The target is a Gcp-like domain-containing protein from Alphaproteobacteria.

Target sequence: MKFLALDVSLSHLIMIYGDLNNLYYKKSVPLNKDRAGLMFSNLEHMLSELQINLASLDILFSSVGPGNFNGIRISLSLIKGLAISNNTRLAGISSLELLSRSFINKNNKNICTFIKASPGFYYMEIYNNLYTSLSTPKLINLKQGIKFPFPDTEIVFVGNDVKKLSKCIKFKGQKINIVSPTPESLYYLVKDKIINNEFMDASPQYLREVNASKPSLWKRKPIVS

Starting nanobody, numbered sequentially along its chain like the target: QVKLEESGGGLVQAGRSLRLSCAASEHTLPILFTGWFRQAPGKERESVAVILHLDGIASYADSVKGRFTISRDNAKKTLYLQMNSLKPEDTAVYYCAALLISPELKMSWGQGTQVTVSS

Predicted structure:
Amino acid sequence: MKFLALDVSLSHLIMIYGDLNNLYYKKSVPLNKDRAGLMFSNLEHMLSELQINLASLDILFSSVGPGNFNGIRISLSLIKGLAISNNTRLAGISSLELLSRSFINKNNKNICTFIKASPGFYYMEIYNNLYTSLSTPKLINLKQGIKFPFPDTEIVFVGNDVKKLSKCIKFKGQKINIVSPTPESLYYLVKDKIINNEFMDASPQYLREVNASKPSLWKRKPIVS
Amino acid sequence: QVKLEESGGGLVQAGRSLRLSCAASEHTLPILFTGWFRQAPGKERESVAVILHLDGIASYADSVKGRFTISRDNAKKTLYLQMNSLKPEDTAVYYCAALLISPELKMSWGQGTQVTVSS
Repeated sequence: MKFLALDVSLSHLIMIYGDLNNLYYKKSVPLNKDRAGLMFSNLEHMLSELQINLASLDILFSSVGPGNFNGIRISLSLIKGLAISNNTRLAGISSLELLSRSFINKNNKNICTFIKASPGFYYMEIYNNLYTSLSTPKLINLKQGIKFPFPDTEIVFVGNDVKKLSKCIKFKGQKINIVSPTPESLYYLVKDKIINNEFMDASPQYLREVNASKPSLWKRKPIVS
Repeated sequence: QVKLEESGGGLVQAGRSLRLSCAASEHTLPILFTGWFRQAPGKERESVAVILHLDGIASYADSVKGRFTISRDNAKKTLYLQMNSLKPEDTAVYYCAALLISPELKMSWGQGTQVTVSS
């Protein structure tokens, strides 16, 4: 089973191509002002170097957010286009789940993952030590406070803006600031989704922004094979 | 295979406009995207504007946003780049590119057209 996966939702373009046994191509580059050009340049390089046959791809993954809206839209349109001739399976990846897996959880703690939304607002989701979600993804207003279902000593805080967040909220547990996932974290997440037959829709998944009156919730559904 | 041929380049004064065209040969495969790329002397090739054919999403480099407009005419199999308010920094060879949806997923490039913007 061959797959391609993209993440452009945060600070880097992450691009991988592999199967359940091997990672044949990996790339991580900082996003610049030319997100589309960066995506297409790296796609061209991968296609040329590996001589990938489009018909050999079984699944195409893209992050669906939360995160950079324009990058996510372009990435999702790209994988939909790649699938058009072969009806290749498409799947989404949660940016919150990807970050939750982007560090070594040596103490097997529960994981509270944050992505900066707008000033004073963060996207948040809580996972157990096996990366199973214990909550729905939520848009959190710092003025309203944050409650956790576990003591601080049983949670690790992970996010792309945790240093700044931790100045606003007293937290005694471990804090890990991660501005970007890695190709390896994306690869292992995608493998787990394939092995467990857990596929998210390949559609932009935005929780409510600052101006929204009500946050939206993500739904996980199996892809019938 | 698609053969791409650019036209419309030339010497132009800063602040003026230029329109590039890219004619595509006959082809039977659908197109994933088309775009304009440029390479200035001593610099790497960079994307200027691209359009994804499935949903018509256009994306622009920040340096040209609001000044350049990409468009296509599917009946004529022609891609356009309208370049307004040109700056000396826009001086480059401009390339048309397309990716057809084929088993090998190979990019096709034009030979390029020179655009020179004088101050």

All structures and effects described here are predictions from a structural model, plausible but not verified by measurement.

P30H/S59W is predicted to be roughly binding-neutral. In CDR1, P30 only brushes target S85, and histidine finds no steady partner. In CDR2, tryptophan turns the glancing contact of S59 with target A36 and I74 into proper packing. Elsewhere, binder L54 gains target I84, while binder I101 loses it and binder D62 leaves target K33. The gains and losses may cancel, and the starting sequence is retained.

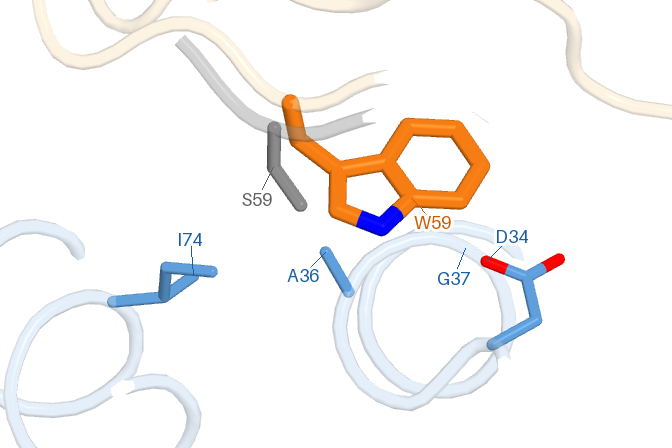
S59W beside target D34, A36, G37 and I74, with the old side chain in gray, the new one in orange and target residues in blue. Throughout, dashed lines are the polar contacts of just the one model drawn; the text goes by what most predictions agree on, which may be fewer bonds.

With I57W/L105Q, predicted binding comes out much weaker than for the starting design. I57 in CDR2 rests against target R73, and L105 in CDR3 lies on a hydrophobic patch formed by target L47, L54 and L82. The variant has no reliable modelled pose. A polar amide probably suits the leucine patch poorly, although the bulky tryptophan could also be responsible.

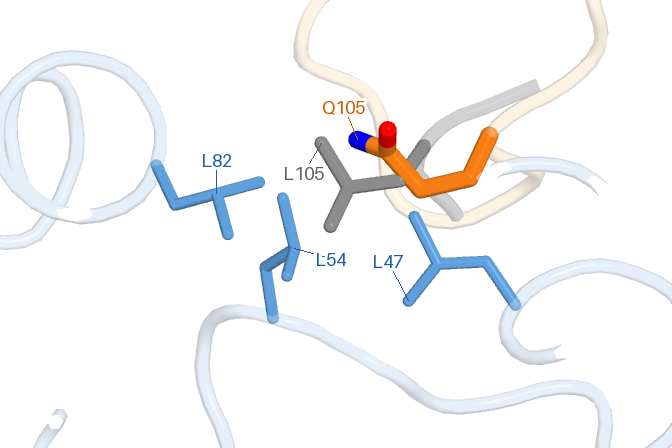
L105Q with target L47, L54 and L82.

Carrying F33S/L105F, the binder is expected to attach much less firmly. F33 in CDR1 packs against target F40, a nonpolar contact that a small, polar serine could hardly reproduce. Phenylalanine keeps position 105 hydrophobic, but its rigid ring may fit the target leucines badly. The model cannot place this variant with confidence, and the two effects cannot be separated.

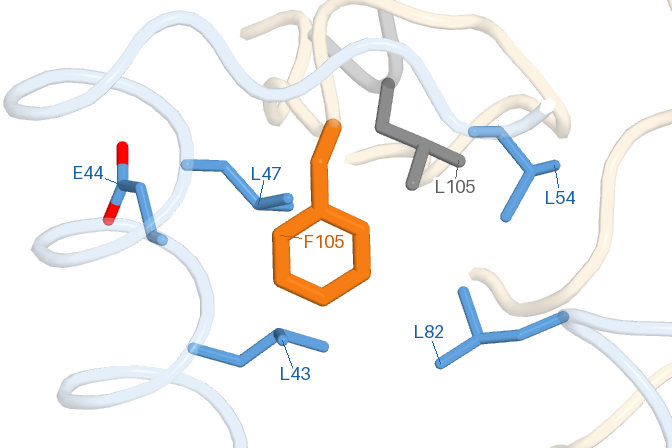
L105F, overlaid on the earlier design's pose, with target L43, E44, L47, L54 and L82.

Modelled binding by the L52R/L54Y variant falls far behind that of the best design so far. Both positions are in CDR2, where binder L52 contacts target F40 and I74 and binder L54 lies against target K80. No dependable pose emerges. Arginine would bring a charge onto a nonpolar surface and tyrosine would need extra room, so either could disrupt the loop's fit.

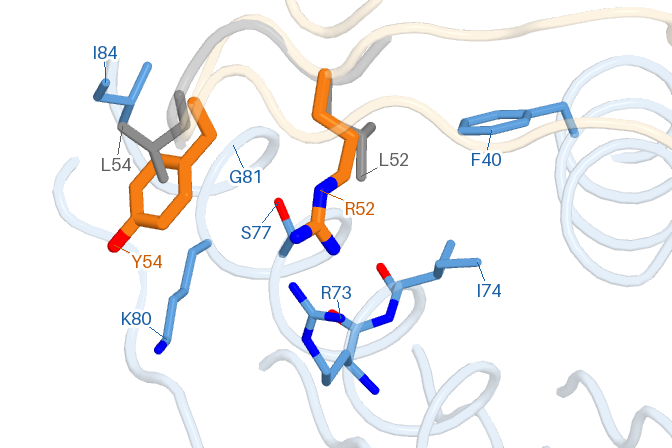
L52R/L54Y, overlaid on the earlier design's pose, with target F40, R73, I74, S77, K80, G81 and I84.

S102M/P103L is a predicted loss for binding. These CDR3 residues make only light contact, S102 with target L54 and P103 with target I52, N53 and L54. The variant's placement is uncertain, and such slight contacts do not explain the loss. Larger side chains, or the removal of proline, may alter the shape of the loop.

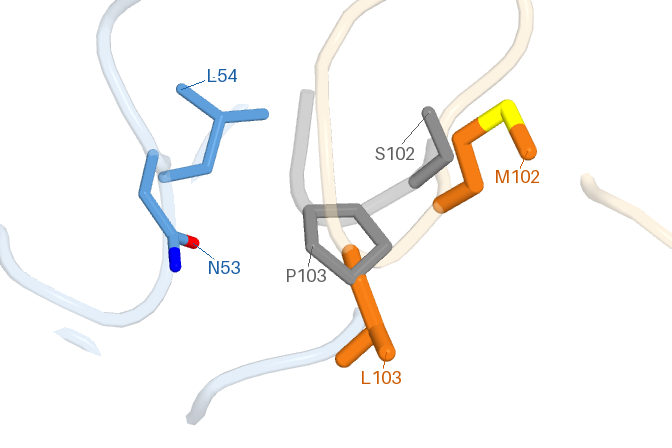
S102M/P103L near target N53 and L54.

With L52I/L105M, computed binding comes out weaker than for the best design so far. Both substitutions preserve hydrophobicity, at the CDR2 contact with target F40 and I74 and at the CDR3 contact with the leucine patch, yet the model settles on no trustworthy pose. This suggests that shape matters at one or both sites, since isoleucine branches closer to the backbone than leucine and methionine is longer and more flexible.

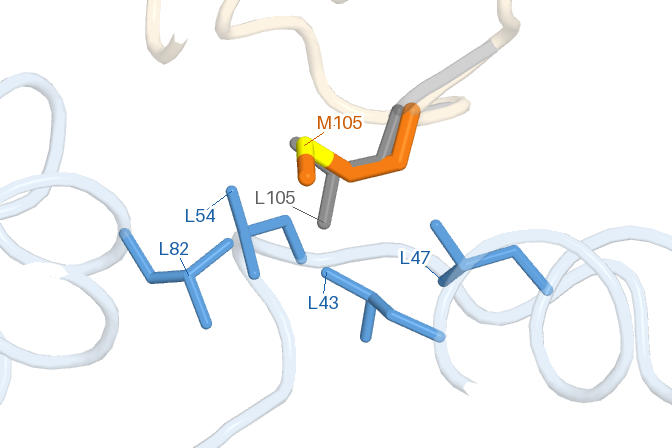
L105M with target L43, L47, L54 and L82.

Carrying V50D/E104L, the binder is predicted to attach less firmly. V50 in CDR2 packs against target F40, whereas E104 in CDR3 has no steady partner. The variant cannot be placed reliably. The cost of burying a carboxylate beside an aromatic ring is a plausible cause, though the leucine is not tested separately.

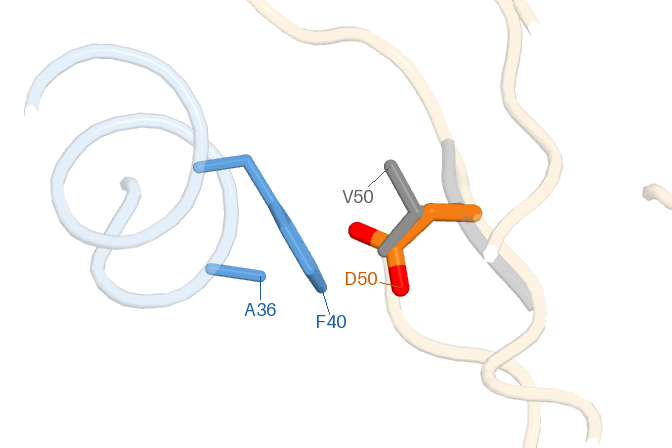
V50D, overlaid on the earlier design's pose, with target A36 and F40.

Predicted binding by the D55K/S102L variant trails that of the best design so far by a wide margin. D55 in CDR2 hydrogen-bonds to target S77, while binder S102 just grazes target L54. No credible pose is found. Lysine cannot accept that hydrogen bond and would put a positive charge near target R73 and K80, although enlarging residue 102 may also contribute.

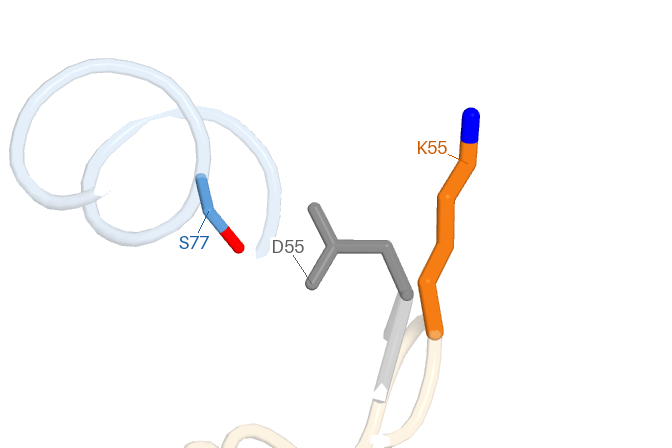
D55K, overlaid on the earlier design's pose, with target S77.

L32V/K106S is a predicted gain for binding. In CDR1, L32 packs against target L78, G81 and L82, and the shorter valine keeps only G81 and L82. In CDR3, serine lightly touches target L47, where lysine had no steady contact. Binder F37 now meets target F40, and binder S59 hydrogen-bonds to target D34 and packs on A36, while binder I101 loses target I84. The smaller side chains may let the nanobody settle more favorably, though neither can be credited alone. Both substitutions are carried forward.

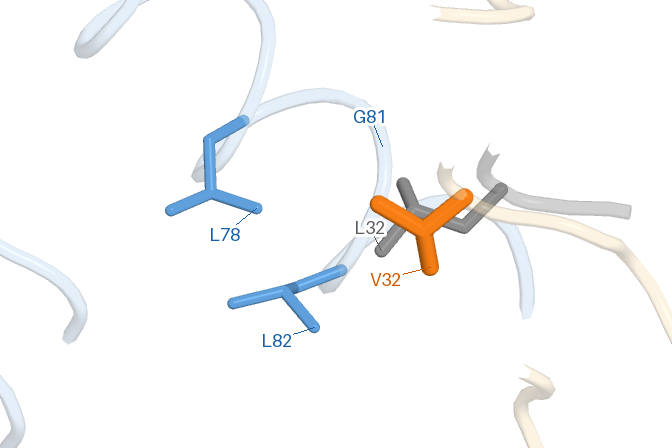
L32V with target L78, G81 and L82.

With L52V, predicted binding comes out far weaker than for the best design so far. In that design, binder L52 reaches I74, S77 and L78 along a target helix, and with valine the pose becomes uncertain. As the only substitution, it points directly to position 52, where valine is probably too short to fill the space.

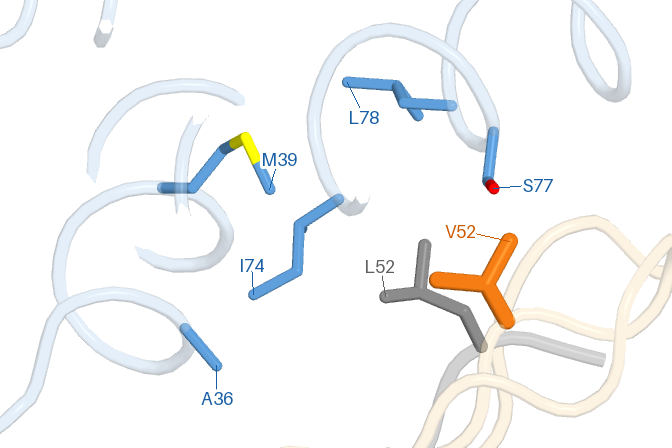
L52V with target A36, M39, I74, S77 and L78.

Carrying L54V, the binder is expected to attach much more firmly. Valine keeps the leucine's contact with target K80 and adds G81. Glycine leaves a shallow spot on the helix, which a compact side chain may approach more closely. The surrounding contacts shift as well. Binder L52 gains target F40, binder S47 makes a backbone hydrogen bond with target S41, and binder V50 leaves target A36. The predicted gain comes even though binder S47 and S59 lose their hydrogen bonds to target D34 and binder E46 moves close to that like charge. L54V is kept.

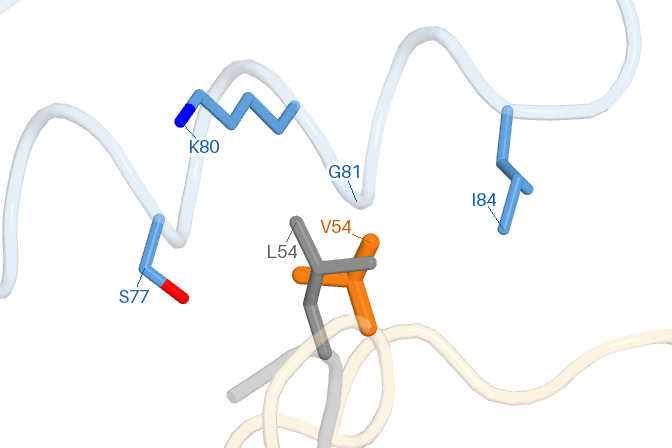
L54V with target S77, K80, G81 and I84.

Computed binding by the L99K variant lags far behind that of the best design so far. L99 in CDR3 packs against target L47, and the lysine variant has no well-defined pose. This lone substitution suggests that the leucine patch does not tolerate a charged group here.

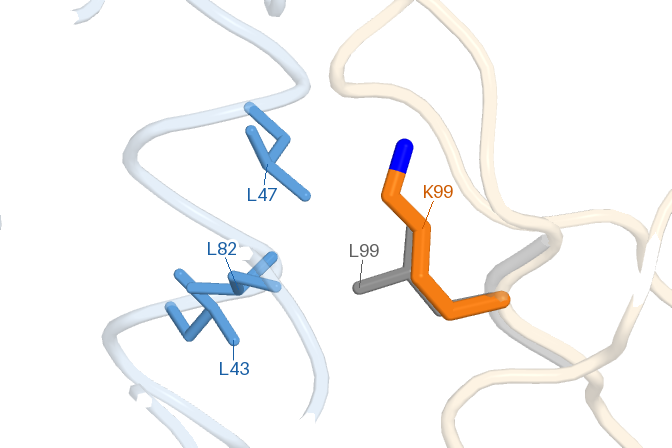
L99K, overlaid on the earlier design's pose, with target L43, L47 and L82.

P30T/L52I is a predicted loss for binding. Threonine forms a hydrogen bond to target S85, which proline only brushed. Isoleucine keeps target I74, S77 and L78 but loses F40, as does binder V50. Binder S47 trades target S41 for D34, binder E46 moves away from D34, and binder V50 and V54 gain target A36 and I84, respectively. These changes do not rescue the design. The earlier losses with β-branched residues at position 52 make isoleucine the likelier cause, but it is not isolated here.

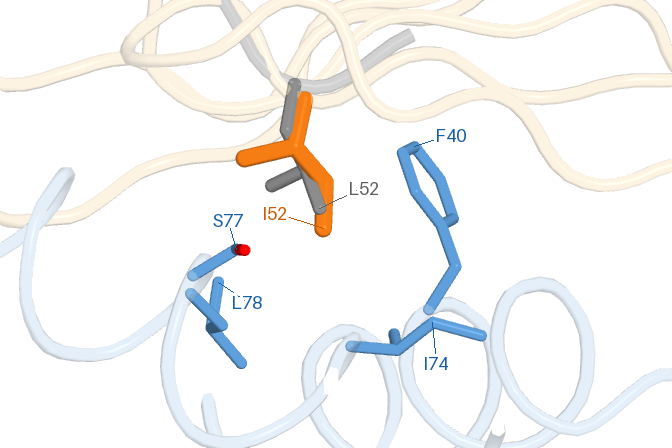
L52I with target F40, I74, S77 and L78.

With F33M/P103G, modelled binding comes out stronger than for the best design so far. Binder F33 contacts target F40, L43 and L78, while methionine retains only F40. Glycine preserves the proline's backbone-to-backbone hydrogen bond with target L54. Binder S47 exchanges target S41 for D34, binder E46 is no longer near that like charge, and binder V50 shifts from target F40 to A36 and G37. Added flexibility may ease the fit, but similar shifts accompanied P30T/L52I, so the contacts do not fully explain the gain. Both substitutions are carried forward.

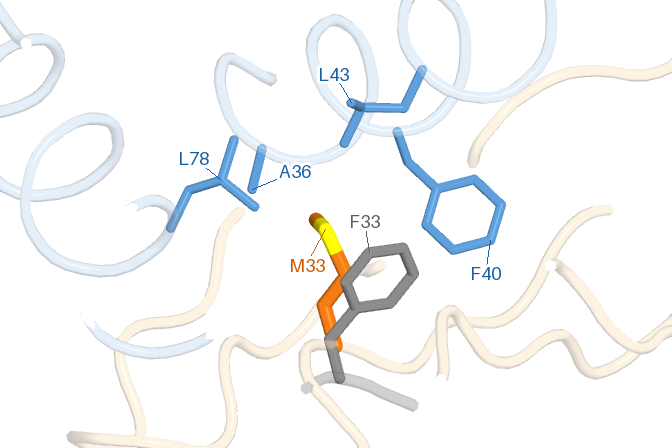
F33M with target A36, F40, L43 and L78.

Carrying L52V in this new background, the binder is predicted to attach less firmly. This time a pose is available, in which valine keeps target S77 but loses I74 and L78. Binder M33 picks up target L78 and binder V50 moves from target G37 to F40, while binder V54 loses target S77 and binder S59 loses its hydrogen bond to target D34. Neighboring residues apparently cannot make up for leucine's reach.

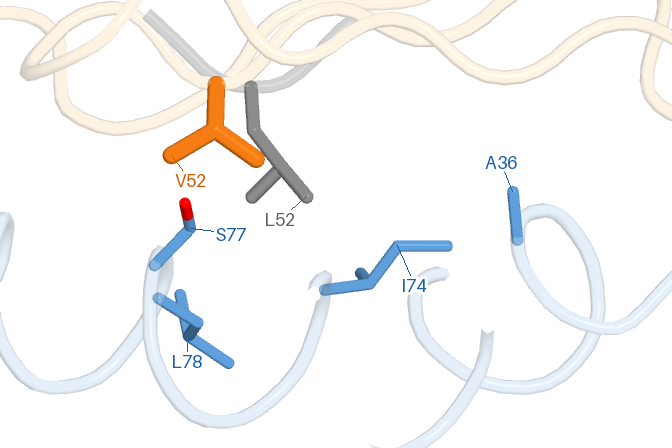
L52V with target A36, I74, S77 and L78.

Predicted binding by the V50Y/G103V variant falls well short of that of the best design so far. Binder V50 sits against the small target residues A36 and G37, and binder G103 hydrogen-bonds to the backbone of target L54. The model gives no reliable placement. Tyrosine may be too large for this close approach, and valine may restrict the backbone geometry of CDR3.

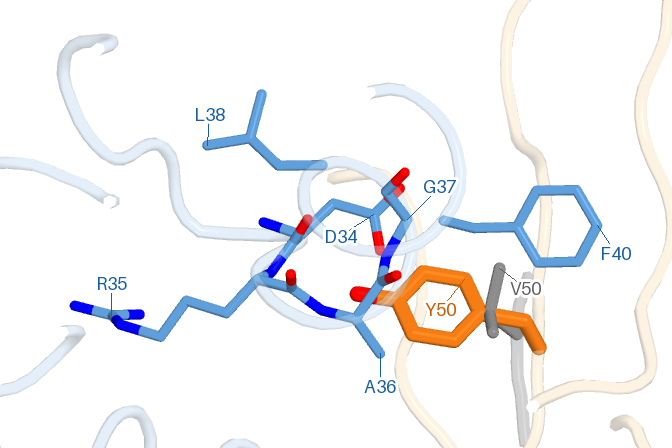
V50Y, overlaid on the earlier design's pose, with target D34, R35, A36, G37, L38 and F40.

The best design overall carries L32V/F33M/L54V/P103G/K106S. It has a confidently modelled interface and is predicted to bind far more strongly than the starting nanobody.

Final sequence: QVKLEESGGGLVQAGRSLRLSCAASEHTLPIVMTGWFRQAPGKERESVAVILHVDGIASYADSVKGRFTISRDNAKKTLYLQMNSLKPEDTAVYYCAALLISGELSMSWGQGTQVTVSS

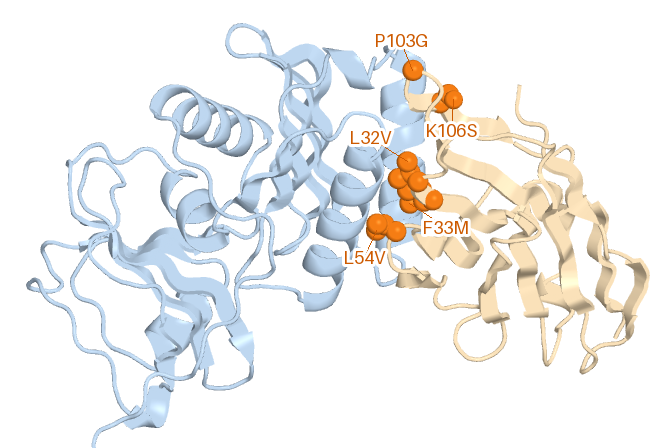
The final complex, with the target in pale blue, the binder in pale orange and side chains that differ from the start as orange spheres.

The predictions favor a binder that covers this target's helices with closely fitted nonpolar side chains. Target F40 is central, surrounded by binder M33, F37, A97, M107 and W109. Target I74, S77 and L78 are best served by leucine at binder position 52, and target L47 and L82 by leucine at 105, with a nonpolar residue also preferred at 99. Where the target presents glycine or alanine, compact side chains are favored: valine at binder positions 32 and 54 by the G81 helix, and at 50 against A36 and G37.

Polar contacts complete the modelled interface. Binder D55 hydrogen-bonds to target S77, binder S47 and S59 hydrogen-bond to target D34, and binder R45 forms a salt bridge with target E44. The backbones of binder G103 and L105 pair with those of target L54 and I52, respectively.

The clearest things to avoid, according to the predictions, are shortening binder residue 52 and placing lysine at 99. Paired substitutions also argue, less directly, against charged or polar groups on the hydrophobic contacts, reversing the charge at binder position 55, and adding bulk at 50, 54, 102 or 103.